# A minibinder against a bacterial molybdenum carrier protein

This site on a bacterial molybdenum carrier protein posed a problem of mixed chemistry: exposed leucine, methionine and glycine lay among charged side chains. A binder had to cover nonpolar surface without stripping water from charges it could not pair.

Target sequence: MVERVVSGGQTGVDRAALDVALELGYLAGGWCPRGRRAEDGRIDDRYPLVETGSPGYLERTRRNVRDSDGTLILLRGVPEGGTRMTADHAGKLGRPLFIVDFDRTARIGEVRRWLRAHGIATLNVAGPRASKQPAIYDDAFRFLHRLLDRRPRARSPAGQG

Starting 63-residue minibinder: MKKKLTKKEKQYDELYEEFLKYYDNKEKLTEEEYEEIYEKLTNAYKNGIIPKEDFEFMLALLK

In silico complex, binder last:
Amino acid sequence: MVERVVSGGQTGVDRAALDVALELGYLAGGWCPRGRRAEDGRIDDRYPLVETGSPGYLERTRRNVRDSDGTLILLRGVPEGGTRMTADHAGKLGRPLFIVDFDRTARIGEVRRWLRAHGIATLNVAGPRASKQPAIYDDAFRFLHRLLDRRPRARSPAGQG
Amino acid sequence: MKKKLTKKEKQYDELYEEFLKYYDNKEKLTEEEYEEIYEKLTNAYKNGIIPKEDFEFMLALLK
Repeated sequence: MVERVVSGGQTGVDRAALDVALELGYLAGGWCPRGRRAEDGRIDDRYPLVETGSPGYLERTRRNVRDSDGTLILLRGVPEGGTRMTADHAGKLGRPLFIVDFDRTARIGEVRRWLRAHGIATLNVAGPRASKQPAIYDDAFRFLHRLLDRRPRARSPAGQG
Repeated sequence: MKKKLTKKEKQYDELYEEFLKYYDNKEKLTEEEYEEIYEKLTNAYKNGIIPKEDFEFMLALLK
């Protein structure tokens, strides 16, 4: 079962993942650029990220893929830019990768089966920054909150509430 | 590090955004386009704008 959620701390999907993890009581973490850089400025210290030696985004991206059990990408459309780099690197390393395209809607159950099938304890979450997809933070937050909520849904398989 | 965005970091970010355009189009790059980004990355590395590891990663990503 997932125990730790990591990201690069960027706006958009990265930030949503950390916010959900902190709200739901998961361990939060990940690598971020030297200087805790993101497009909205310095990443707030409440996010327990570790800086790489590089001020850029590539090293922390590679490390977050490397230092996780699998990568979940959340986006609309296809991976581009830094999100594409994440996907390409996961493929190069043979790491589990699941891509959720909100324009095509992946079911929560599919992602949960993927998490279990690969024994993912440390989940890397990646996707576009807010400047690329302005609604993506909200979409990612809602999806991840549903995905990672440890309580059963009000509707149970046995028909009990 | 608690540093504000430095001149080198601004130059890194500008280079990074430009690099992403080549990267997203890497299957269609002409020889001239590849040489353009190769020269820019090499100069940035020589001028201390990007670290060696980032320079090497960016080149590898274009292959």

The structures and effects on binding described here were a prediction model's plausible guesses, and none was measured. Each variant was made from the template, meaning the best binder up to that point.

## Lysine at 12, tyrosine at 24

The first variant put lysine in place of Tyr12, which lay against target Gly56, and tyrosine in place of Asp24, which paired with target Arg84 and hydrogen-bonded to the Gly81 backbone. Per the model, binding moved sharply downward. No reliable pose emerged. Losing the aspartate's polar bonds was a plausible cause, as was adding positive charge near the target's arginines.

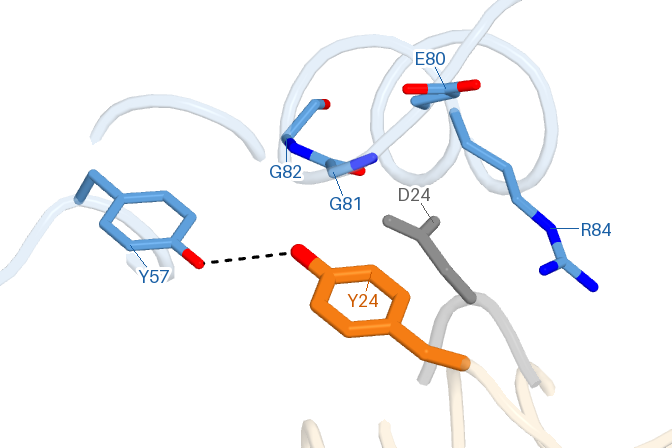
Tyrosine in place of Asp24 near target Glu80, Gly81 and Arg84, with the old side chain gray, the new one orange and target residues blue. Here and below, any dashes link polar atoms that lie close in one sampled model; some don't hold up in repeat predictions, and the text doesn't count them.

## Alanine at 58, glutamine at 63

Alanine went in place of Met58, which rested on target Leu58, and glutamine in place of Lys63, which had no lasting contact. The pair shifted predicted binding favorably and entered the template. Ala58 only grazed the leucine, but binder Tyr12 gained a hydrogen bond to the target's Tyr57 backbone, and binder Lys26 a salt bridge to target Asp88. The smaller side chain may have let the binder settle differently.

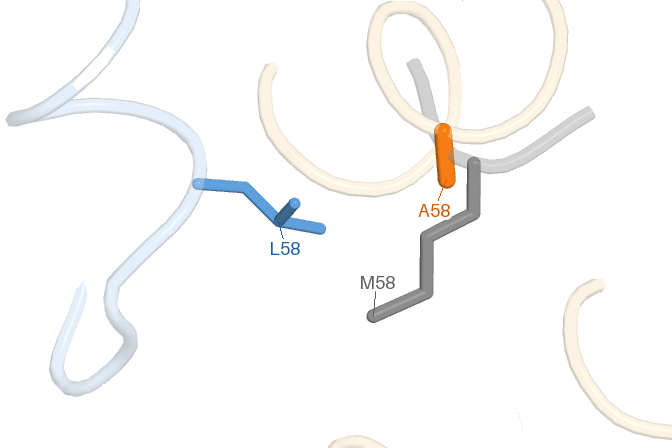
Alanine in place of binder Met58, beside target Leu58.

## Asparagine at 12, methionine at 61

Binder Tyr12 now touched target Gly56 and Tyr57, while binder Leu61 met target Met85. Asparagine in place of Tyr12 and methionine in place of Leu61 yielded a tighter predicted binder, which became the template. Asn12 made little contact, but Met61 stretched across target Met85, Asp88, His89 and Lys92, and the binder's Ala60 backbone hydrogen-bonded to that lysine. Methionine's flexible reach probably helped, though neither replacement was tested alone.

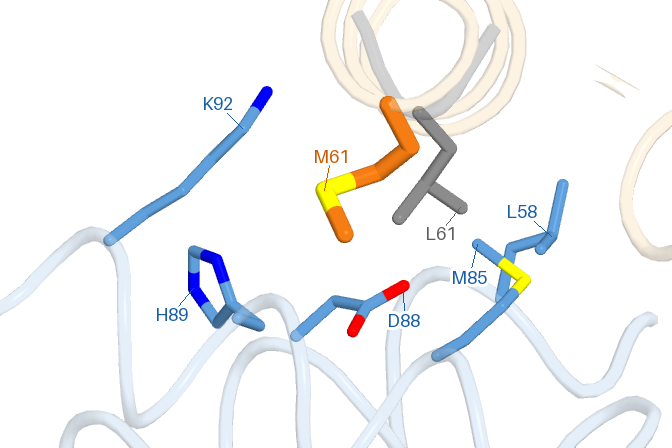
Methionine in place of Leu61, among target Met85, Asp88, His89 and Lys92.

## Phenylalanine at 20, valine at 41

This variant had phenylalanine in place of Leu20, which covered target Gly81, and valine in place of Leu41, away from the interface. Modelled binding fell relative to the template. Phe20 additionally reached target Leu58, Gly82 and Met85, but binder Tyr16 lost target Tyr57. The ring may have displaced its neighbors, or valine may have weakened the second helix.

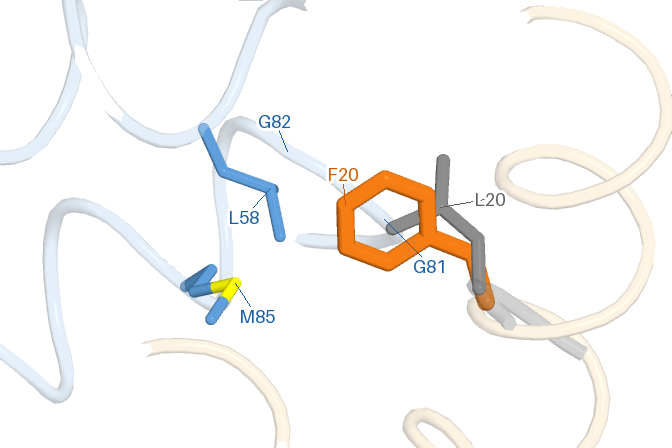
Phenylalanine in place of Leu20, with target Leu58, Gly81, Gly82 and Met85.

## Phenylalanine at 5, alanine at 13

Binder Leu5 brushed target Arg37, with which binder Asp13 formed a salt bridge. Phenylalanine in place of Leu5 and alanine in place of Asp13 shifted predicted binding very unfavorably. The ring lay against the arginine, but the bridges from binder Asp13 and Glu9 disappeared. Packing apparently could not substitute for charge pairing.

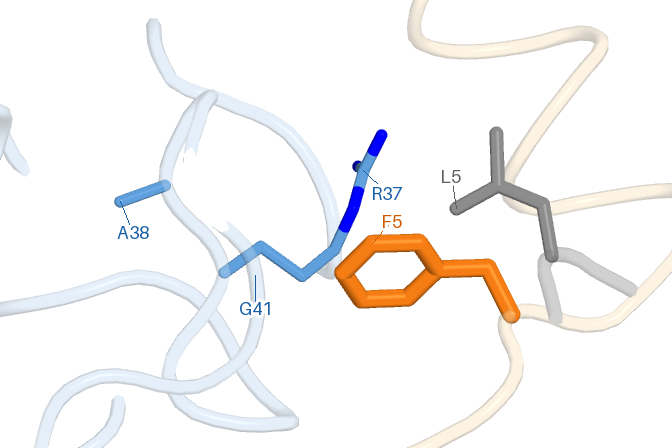
Phenylalanine in place of Leu5, near target Arg37, Ala38 and Gly41.

## Glutamine at 13, leucine at 23

Glutamine went in place of Asp13, the partner of target Arg37, and leucine in place of Tyr23, which lay over target Arg84 and Met85 and hydrogen-bonded to Asp88. The result was a far looser predicted binder with no dependable pose. Glutamine lacks the charge and leucine the ring and hydroxyl, so either could have been responsible.

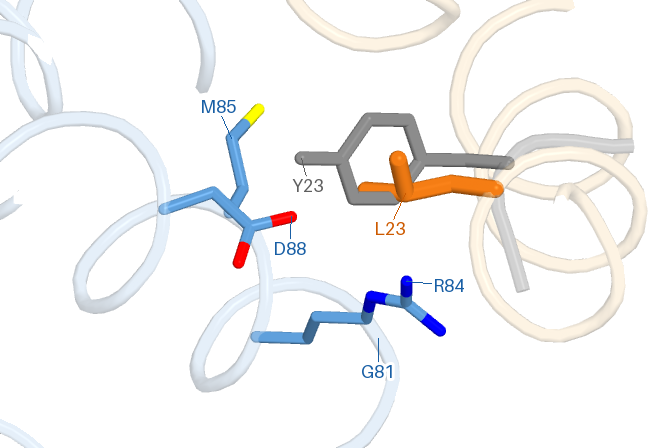
Leucine in place of Tyr23, near target Arg84, Met85 and Asp88.

## Lysine at 9, threonine at 54

Binder Glu9 paired with target Arg37, and binder Asp54 hydrogen-bonded to target Ser54, close to Leu58 and the like-charged Glu59. With lysine in place of Glu9 and threonine in place of Asp54, computed binding dropped steeply. Both new residues still touched the target, but the salt bridge and hydrogen bond were gone. Setting lysine against arginine probably outweighed any relief from removing the acid near target Glu59.

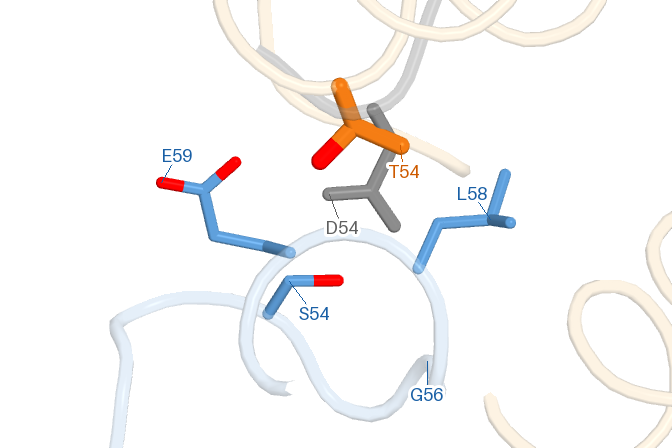
Threonine in place of binder Asp54, beside target Ser54, Leu58 and Glu59.

## Phenylalanine at 26, tyrosine at 57

Phenylalanine went in place of Lys26, which paired with target Asp88, and tyrosine in place of Phe57, which nestled among target Leu58, Arg62, Met85 and His89. Predicted binding shifted far in the unfavorable direction. Phe26 merely skimmed target Arg84, while the new tyrosine kept its predecessor's partners. Burying a hydroxyl may have been costly, although the lost lysine clouded that reading.

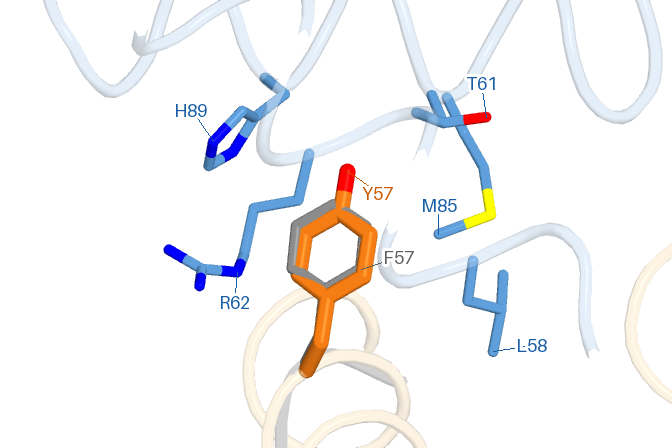
Tyrosine in place of binder Phe57, among target Leu58, Arg62, Met85 and His89.

## Valine at 19, histidine at 54

Binder Phe19 covered target Leu58 and Met85, and binder Asp54 bonded to target Ser54. Valine in place of Phe19 and histidine in place of Asp54 yielded a much looser binder in the prediction. No trustworthy pose remained to inspect, but valine was perhaps too short and histidine a poor stand-in for a compact carboxylate.

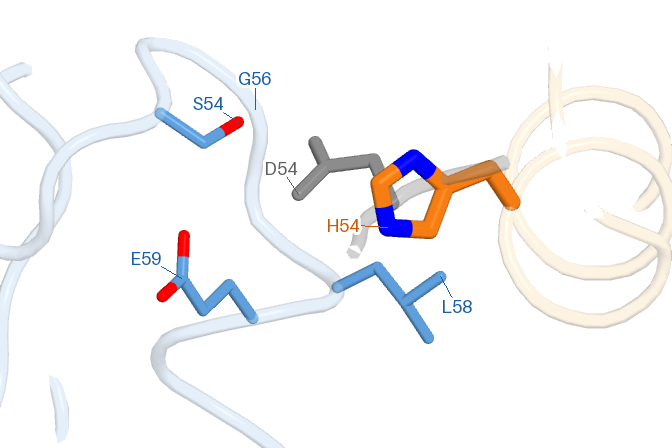
Histidine in place of binder Asp54, near target Ser54, Leu58 and Glu59.

## Leucine at 23, proline at 26

Leucine went in place of Tyr23 and proline in place of Lys26, removing side chains that both bonded to target Asp88. Per the model, binding moved far downward. Leu23 kept only target Met85, Pro26 had no stable partner, and binder Glu27 lost its bridge to target Arg84. Besides the lost bonds, proline may have distorted the binder's loop.

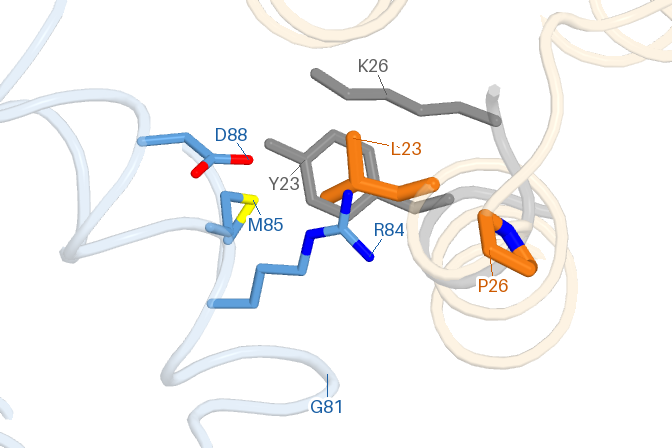
Leucine in place of Tyr23 and proline in place of Lys26, with target Arg84, Met85 and Asp88.

## Leucine at 9, methionine at 20

Binder Glu9 paired with target Arg37, and binder Leu20 sat on target Gly81. Leucine in place of Glu9 and methionine in place of Leu20 shifted modelled binding very unfavorably. The binder could not be placed with confidence. Losing an acid at Arg37 was again a likely cause, though methionine could have contributed.

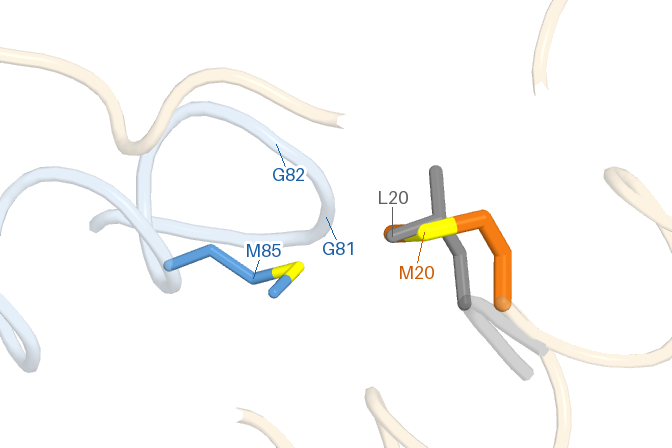
Methionine in place of Leu20, laid onto the earlier design's pose near target Gly81, Gly82 and Met85.

## Tryptophan at 16, arginine at 26

Tryptophan went in place of Tyr16, which leaned on target Tyr57 and Leu58, and arginine in place of Lys26, the partner of target Asp88. They yielded a far weaker predicted binder. Both kept those partners and Trp16 added target Met85, while binder Tyr23 lost its backbone hydrogen bond to target Arg84. Crowding was possible, but the contacts hardly explained so large a fall.

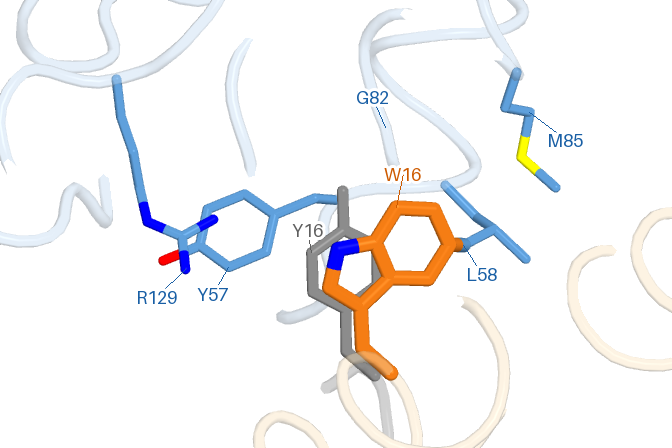
Tryptophan in place of Tyr16, with target Tyr57, Leu58 and Met85.

## Leucine at 23, alanine at 57

Binder Tyr23 and Phe57 both touched target Met85 and its neighbors. After leucine went in place of Tyr23 and alanine in place of Phe57, computed binding fell heavily. Leu23 could not bond to target Asp88, and Ala57 retained only target Arg62. Removing both rings probably left the nonpolar patch poorly covered.

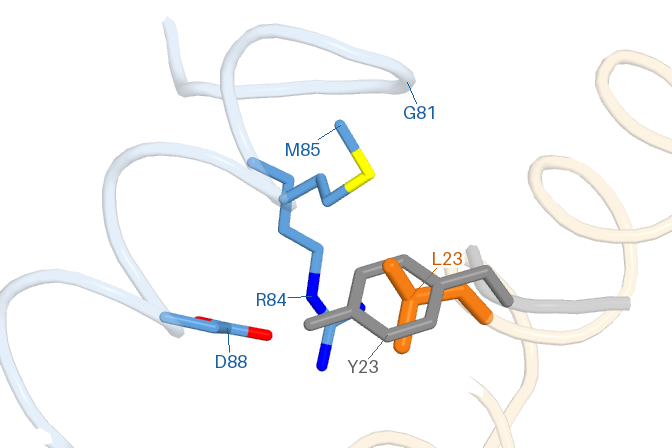
Leucine in place of Tyr23, beside target Gly81, Arg84, Met85 and Asp88.

## Tyrosine at 20 and 53

Tyrosine went in place of Leu20, over target Gly81, and in place of Glu53, against target Glu59. The predicted shift in binding was large and unfavorable. Tyr20 spread onto target Gly82 and Met85, and Tyr53 hydrogen-bonded to target Arg62, but binder Glu9 and Asp54 lost their bonds to target Arg37 and Ser54. As with phenylalanine, a ring at position 20 may have pushed the binder out of register.

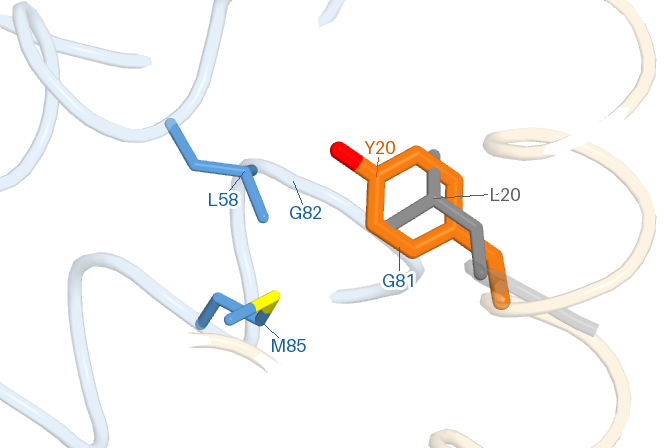
Tyrosine in place of Leu20, with target Gly81, Gly82 and Met85.

## Glycine at 44, serine at 51

Binder Ala44 had no persistent contact, and binder Pro51 rested on target Ser54. Glycine in place of Ala44 and serine in place of Pro51 yielded a binder predicted to be about equivalent to the template, and were not kept. Ser51 only brushed target Ser54 and Glu59. The bridge from binder Lys26 to target Asp88 also vanished, suggesting that it was dispensable.

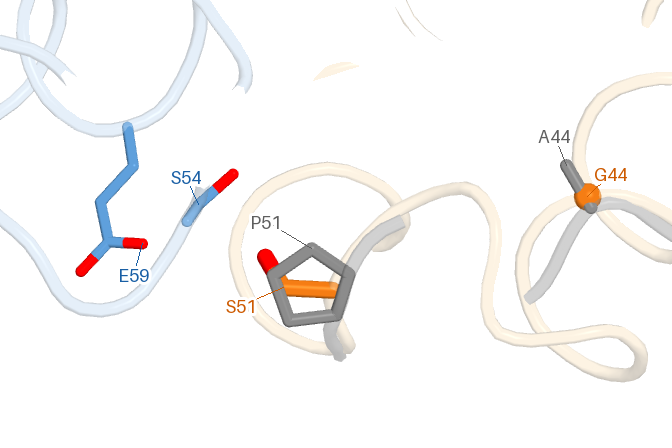
Serine in place of Pro51 and glycine in place of Ala44, with target Ser54 and Glu59.

## Lysine at 17, valine at 19

Lysine went in place of Glu17, which paired with target Arg129, and valine in place of Phe19, which covered target Leu58 and Met85. Modelled binding moved sharply downward. Lys17 found no lasting partner, and Val19 scarcely reached the methionine. Both charge reversal and lost packing were plausible causes.

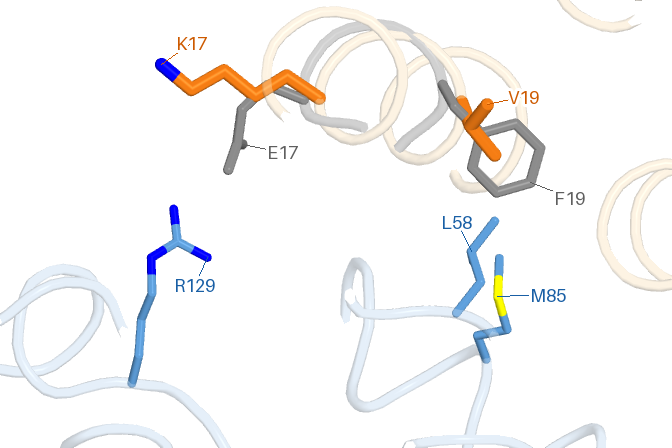
Valine in place of Phe19 and lysine in place of Glu17, with target Leu58, Met85 and Arg129.

## The resulting design and the target's preferences

The best design was the third variant, carrying Asn12, Ala58, Met61 and Gln63. Its predicted binding was far better than that of the starting design, and its interface was modelled with confidence.

Final sequence: MKKKLTKKEKQNDELYEEFLKYYDNKEKLTEEEYEEIYEKLTNAYKNGIIPKEDFEFALAMLQ

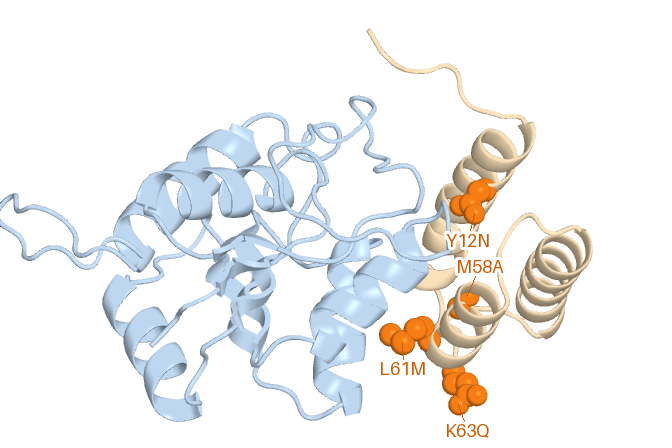
The whole final complex, with the target pale blue, the binder pale orange and side chains that differ from the start as orange spheres.

Because replacements came in pairs, preferences at single positions remained inferences. The predictions favored binder acids facing target arginines: Glu9 and Asp13 at Arg37, Glu17 at Arg129, and Asp24 and Glu27 around Arg84. They also favored keeping binder Asp54 bonded to target Ser54.

Over the target's Leu58 and Met85, they favored the binder's aromatic Tyr16, Phe19, Tyr23 and Phe57, with a small residue at binder position 58 and a flexible methionine at 61. Leucine at binder position 20 appeared to suit target Gly81. The changes to avoid, as modelled, were removing or reversing those acids, shrinking or enlarging those aromatics, and putting a ring at position 20, even where the extra bulk added contacts.